Mutating a nanobody against a MaoC-like domain-containing protein

The target is a MaoC-like domain-containing protein from Pseudomonadota: MTLALVPYPPQVELTCGPVTSLDLALFAAASGDHNLLHLDPAAAQAAGFDRPVVHGMLTMAYTARLCSSHFGAGSVRALQTRFTGVAKLGDTVKIEARLARMEGAQAVYELSARAQGGGELMAGTARIERRSAA

The starting binder is this nanobody, numbered sequentially along its chain: EVQLLESGGGEVQPGGSLRLSCAASGFTIRNHVMSWYRQAPGKQREWVSVILPGGITVYAESVKGRFTISRDNAKNTLYLQMSSLRAEDTAVYYCAKIDVSIFSMKIYWGQGTLVTVKP

Predicted structure:
Amino acid sequence: MTLALVPYPPQVELTCGPVTSLDLALFAAASGDHNLLHLDPAAAQAAGFDRPVVHGMLTMAYTARLCSSHFGAGSVRALQTRFTGVAKLGDTVKIEARLARMEGAQAVYELSARAQGGGELMAGTARIERRSAA
Amino acid sequence: EVQLLESGGGEVQPGGSLRLSCAASGFTIRNHVMSWYRQAPGKQREWVSVILPGGITVYAESVKGRFTISRDNAKNTLYLQMSSLRAEDTAVYYCAKIDVSIFSMKIYWGQGTLVTVKP
Repeated sequence: MTLALVPYPPQVELTCGPVTSLDLALFAAASGDHNLLHLDPAAAQAAGFDRPVVHGMLTMAYTARLCSSHFGAGSVRALQTRFTGVAKLGDTVKIEARLARMEGAQAVYELSARAQGGGELMAGTARIERRSAA
Repeated sequence: EVQLLESGGGEVQPGGSLRLSCAASGFTIRNHVMSWYRQAPGKQREWVSVILPGGITVYAESVKGRFTISRDNAKNTLYLQMSSLRAEDTAVYYCAKIDVSIFSMKIYWGQGTLVTVKP
């Protein structure tokens, strides 16, 4: 089976940020993760970071946003990610999904997220199944 | 019904101080994300500061060290203490209640109070 014959795009991407202090405060409120590492420059510096650290779950939320914006709400059947680095306040995050294969009705996308000018933040997979037309 | 009523705006000299108040009704500010925004003439509304239910405060870089957000839970009132005011701080200041979850965000706005920093 060739990937050229399937209805799924070979690559999609989303750019999020630059992450602001307000973004981090709102995500802290929404998620319940109020760790000062994300909110207070002094706490971040005490932990060895030059700026407050973006929540790993916020990077995962960006990944879900990429999927829902390109494939529709409810299209994500599975999302599995591994955090490989941290983004900081002020970073722009680029999320990419590349079509790896079809497994039955599901498209399997390989995911990556990177900070602008920086290293990898996250890698993983998403299983996508578009809702049939109504 | 959520209501937010700002007061305390006025004219002030450069380097001066001013305290804004926001009387809230229809909800308890202790349990919510509360924020100040401002809008200068001809510009988009911009965020100034936020206070979380647990008391953590965060500031826009342009006001950090000069402005202090606080609240009085007994009076159900949010405050913005402004000091070392500059001409670029001239704006209508808005109190905001931000309802936020993983899935959605809704902002309730007050009517605004004008702060003018004179030359």

Every structure and binding outcome described here comes from computational prediction, not from measurement.

1. What is the binding consequence of giving the nanobody V33G, V58W, I102R and M105W? Prediction: Greatly reduced binding. Originally, binder V58 rests against target S21 and binder I102 against target A30, while the other two positions graze target L26. The mutant cannot be placed reliably on the target, so no contact explains the loss. The starting design remains the current lead.

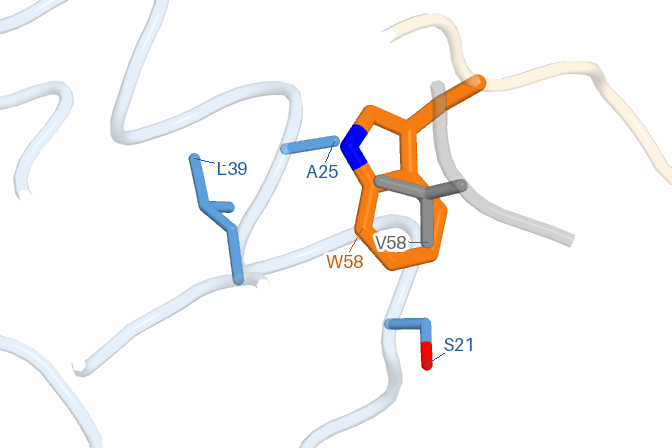
Binder mutation V58W beside target S21, A25 and L39, with the old side chain gray, the new one orange and target residues blue. In every panel, a dashed line is a polar contact in that particular model; some don't hold up in repeat predictions, and the text doesn't count them.

2. What verdict would you give M105R alone? Prediction: Favourable; binding goes up. In the binder's CDR3 loop, methionine only brushes target L26. Arginine packs against that leucine and forms a salt bridge with target D23, so its long stem and charged tip both appear useful. Binder I102 also gains contact with target F27. This mutant becomes the current lead.

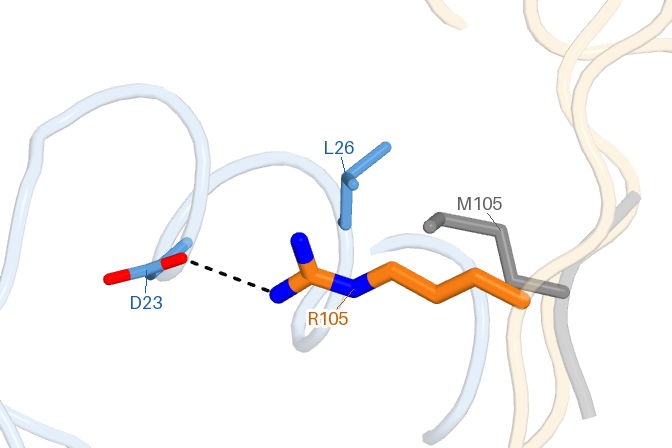
Binder mutation M105R beside target D23 and L26.

3. Would V50I, V100Y, I102M and R105Y compromise the binder's hold? Prediction: Yes, probably severely. No dependable complex emerges. Tyrosine at binder 105 cannot keep the salt bridge, and another may be too large where binder V100 meets target L26, A29 and A30, but neither effect is isolated.

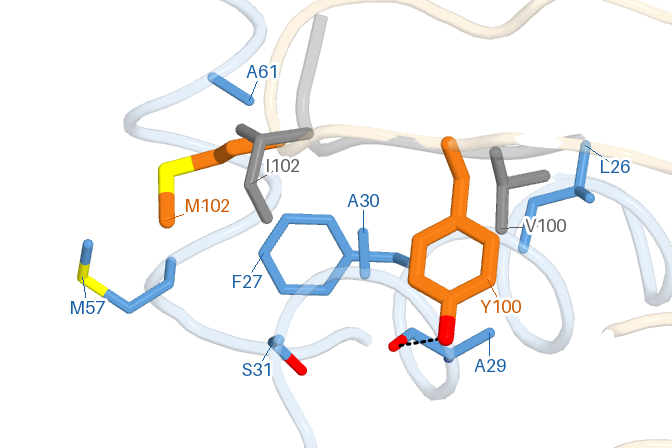
Binder mutations V100Y and I102M beside target L26, F27, A29, A30, S31, M57 and A61.

4. Say we engineer V33L, I98L, I102V and R105K into the binder: gain, loss, or no real change? Prediction: A large loss. In the current lead, these positions line the target helix from D23 to S31. Each mutation keeps its chemical class, which suggests that shape and reach matter, though the mutant's placement is too uncertain to show where.

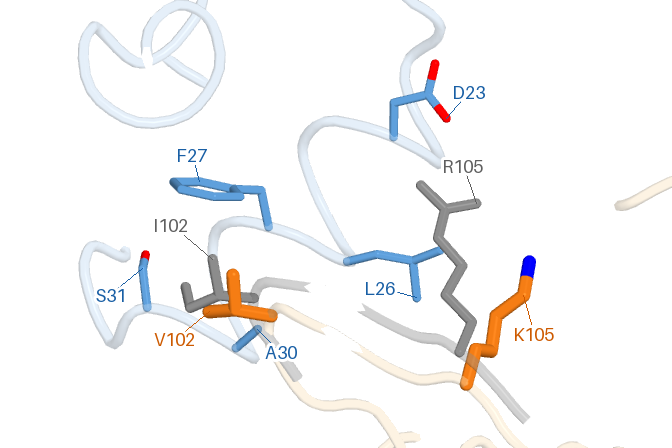
Binder mutations I102V and R105K beside target D23, L26, F27, A30 and S31.

5. How would you summarise the effect of G54K? Prediction: Essentially unaltered binding. This CDR2 glycine has no lasting contact, whereas lysine lies against target H34. The added contact brings no evident benefit, and the current lead stands.

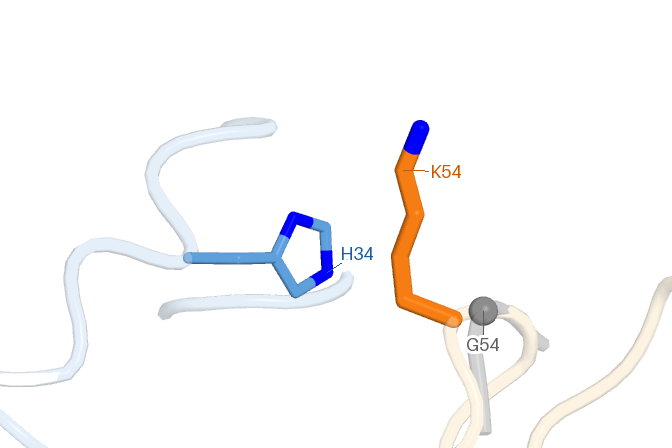
Binder mutation G54K beside target H34.

6. What is your verdict on V33I, I56F, I98W and V100K? Prediction: Unfavourable; binding falls sharply. In the current lead, binder I56 meets target H34 and L39, while binder I98 and V100 share target L26. Bigger side chains may crowd these sites, and lysine brings charge to a nonpolar patch, but there is no trustworthy bound structure to confirm either idea.

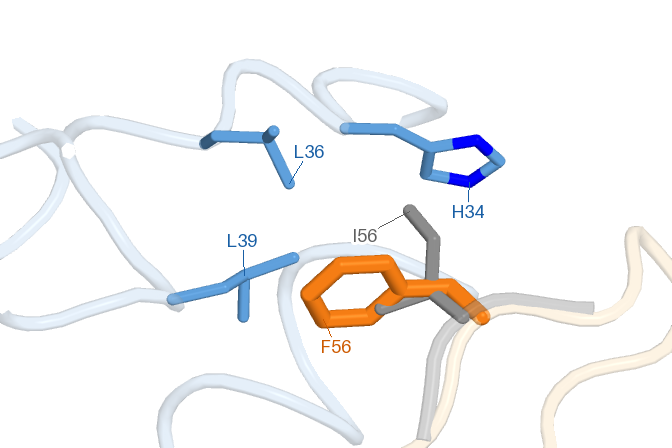
Binder mutation I56F beside target H34, L36 and L39.

7. Would V33I alone loosen the binder's hold? Prediction: Yes, it likely would. Valine in CDR1 lightly touches target L26 and A29. Isoleucine packs against both, but binder V100 loses its contact with target A29. The extra methyl group seems to make room for itself at a neighbour's expense, and valine stays.

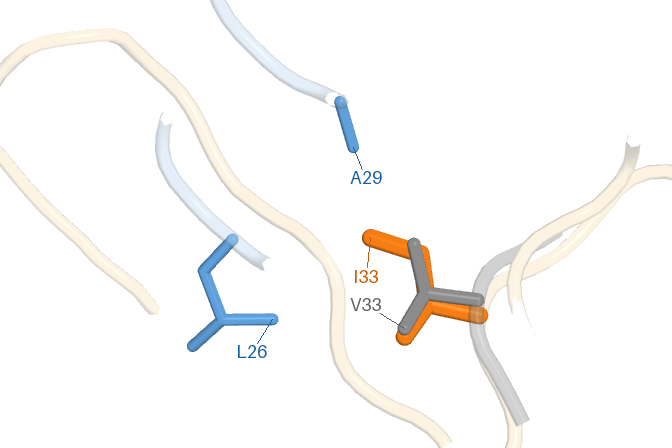
Binder mutation V33I beside target L26 and A29.

8. Suppose we introduce I56L, V58S, I98V and S101G: gain, loss, or neither? Prediction: A heavy loss. Beforehand, binder V58 covers target S21 and A25, and binder I98 sits on target L26. Smaller side chains could weaken that packing, and glycine could loosen CDR3. With no reliable arrangement for the mutant, the cause remains open.

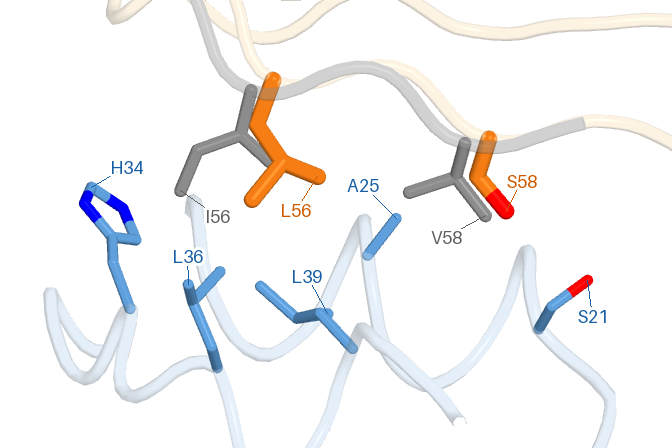
Binder mutations I56L and V58S beside target S21, A25, H34, L36 and L39.

9. What do Y59F, I98V, I102D and R105L mean for binding? Prediction: Much weaker binding. Leucine gives up the charge that pairs with target D23, and aspartate replaces a hydrophobic side chain lying against target F27, A30 and S31. Either could hurt, but the four mutations come together and their new contacts are uncertain.

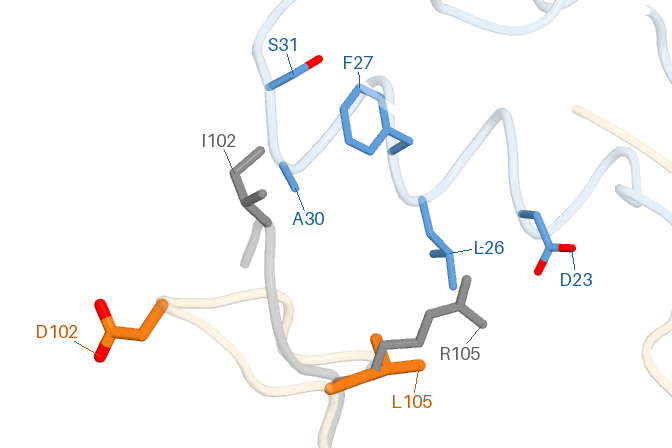
Binder mutations I102D and R105L, laid onto the current lead's pose, beside target D23, L26, F27, A30 and S31.

10. How would you judge N31T, G54K, I102P and I107Y? Prediction: Favourable; binding rises. Binder K54 again meets target H34, binder Y107 newly grazes target L22 and L26, and binder position 31 still has no steady contact. Binder 102 trades its packing against target F27, A30 and S31 for light touches on F27, A30 and A61. Proline may stiffen CDR3 in a useful shape, but no single mutation can take the credit. All four join R105 in the current lead.

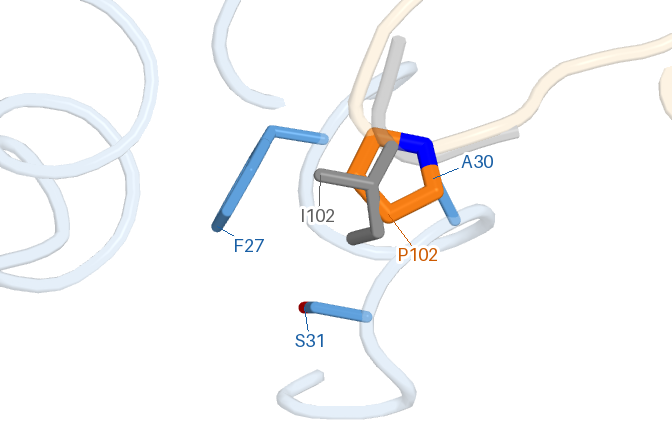
Binder mutation I102P beside target F27, A30 and S31.

11. Would K106R compromise the hold? Prediction: Unlikely; it probably stays about the same. Neither side chain makes steady contact with the target, despite sitting next to binder R105, and the charge is unchanged. The current lead keeps lysine.

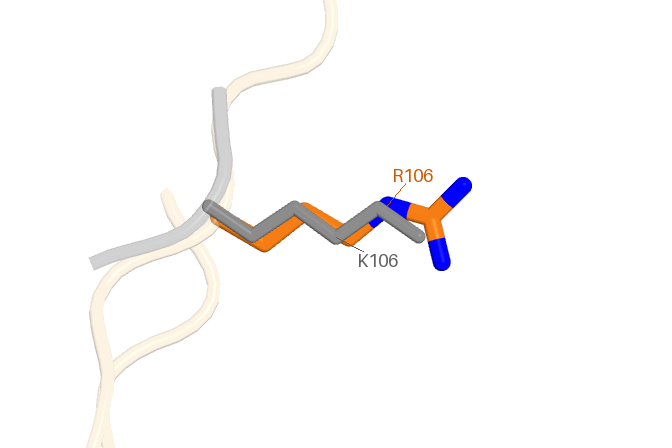
Binder mutation K106R, with no target residue close enough to draw.

12. Say we make L52W, Y59Q, I98L and F103M: gain, loss, or no real change? Prediction: A steep loss. In the current lead, binder L52 and I98 press against target A25 and L26 respectively, while the other two make only glancing contacts. Tryptophan may overfill the space beside target A25, but the mutant has no credible binding position in which to check.

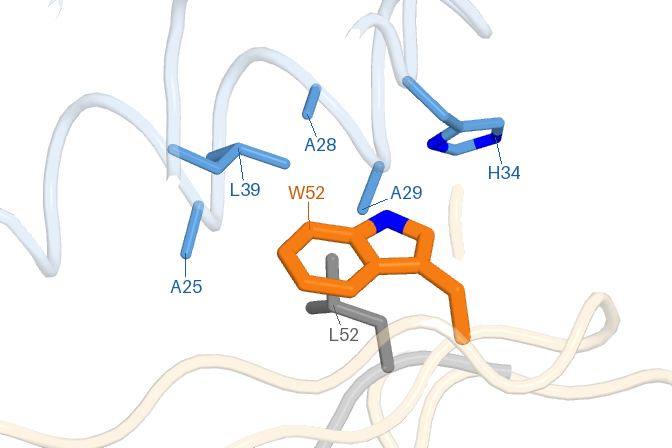
Binder mutation L52W beside target A25, A28, A29, H34 and L39.

13. What is the binding consequence of V100P? Prediction: Practically unaltered binding. Proline covers target L26, A29 and A30 just as valine does, suggesting that either compact, nonpolar residue suits this patch. The current lead retains valine.

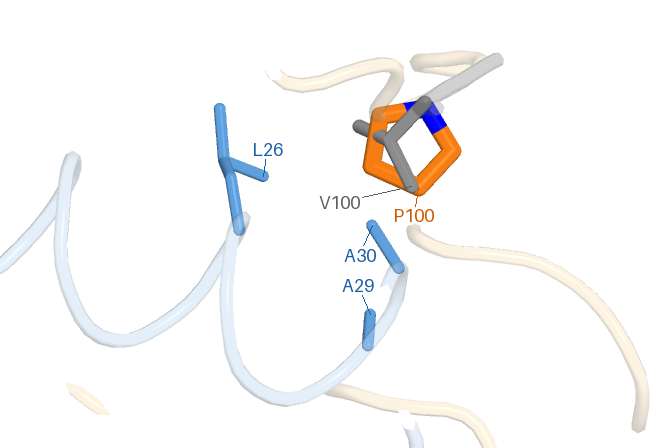
Binder mutation V100P beside target L26, A29 and A30.

14. What verdict does L52N earn? Prediction: Unfavourable; binding drops a long way. Leucine in CDR2 packs against target A25, whereas asparagine gives up that contact and forms a hydrogen bond to target H34. The polar bond apparently cannot repay the lost hydrophobic packing, so leucine stays.

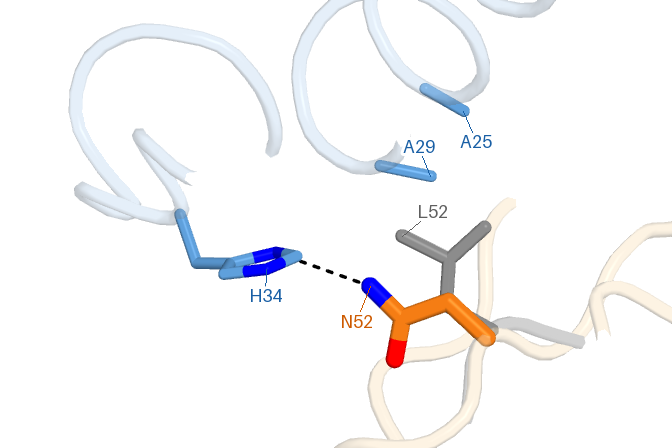
Binder mutation L52N beside target A25, A29 and H34.

15. Would K54Q, P102L, R105T and Y107D weaken the hold? Prediction: Yes, probably by a lot. Binder Q54 keeps contact with target H34 and adds a hydrogen bond, and binder L102 settles against target A30. However, binder T105 and D107 have no steady target contact. Losing arginine's salt bridge and packing is a plausible cause, although this mutant does not isolate it.

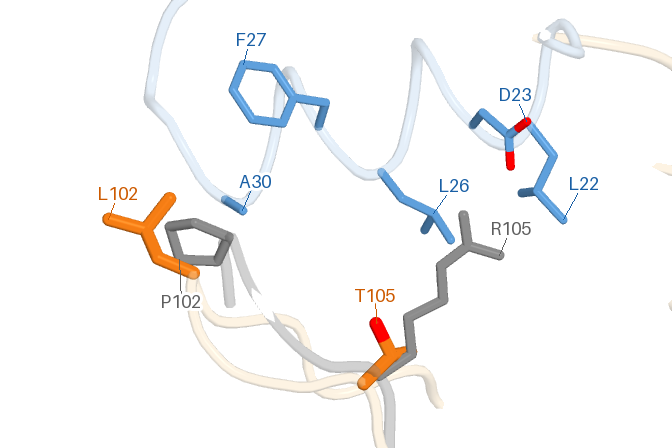
Binder mutations P102L and R105T beside target L22, D23, L26, F27 and A30.

16. Suppose we put T28S into the binder: gain, loss, or neither? Prediction: No real change. This CDR1 position has no stable target contact with either side chain, so the lost methyl group presumably matters little. The current lead stands.

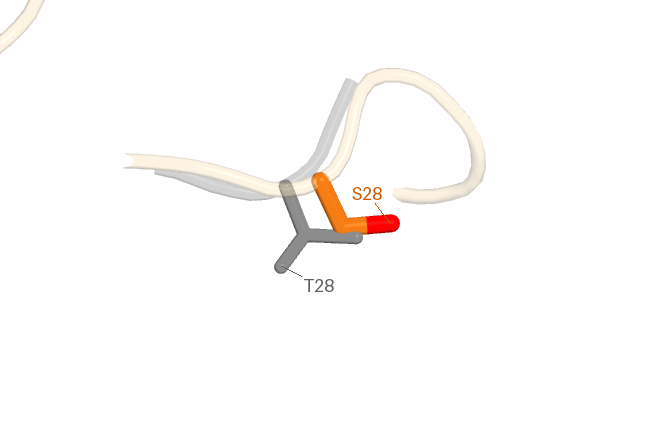
Binder mutation T28S, with no target residue close enough to draw.

The best design overall is mutant 10, carrying N31T, G54K, I102P, M105R and I107Y. It is predicted to bind far better than the starting nanobody, with moderate confidence in its modelled interface.

Its sequence is: EVQLLESGGGEVQPGGSLRLSCAASGFTIRTHVMSWYRQAPGKQREWVSVILPKGITVYAESVKGRFTISRDNAKNTLYLQMSSLRAEDTAVYYCAKIDVSPFSRKYYWGQGTLVTVKP

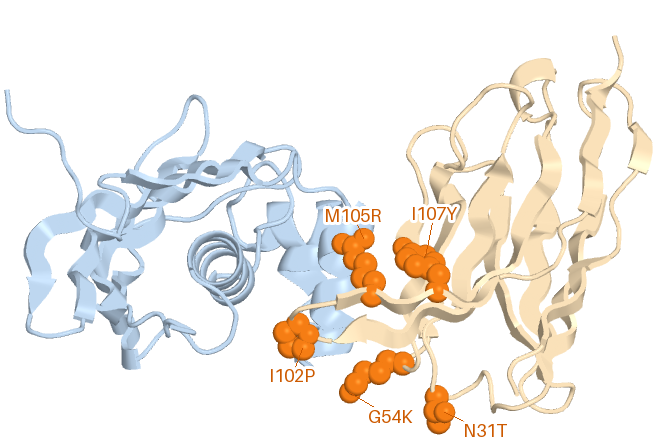
The final complex, with the target pale blue, the binder pale orange and side chains that differ from the start as orange spheres.

What, then, does this target want? The predictions favour close nonpolar packing along its helix from S21 to A30. Binder W47 and V50 cover target L22, binder L52 and V58 cover target A25, and binder I98 and V100 meet target L26. Nearby, binder I56 rests on target H34 and L39. The clearest preferences in the binder are arginine at 105, reaching target D23 and L26, hydrophobic leucine at 52, and valine over isoleucine at 33. Valine or proline serves at binder 100.

The predictions argue against adding bulk at binder 33 or trading the packing at binder 52 for a hydrogen bond. They also discourage changing several packing residues at once, even conservatively. Every mutant that replaces binder I98 or R105 is predicted to bind far worse, although each carries other mutations too.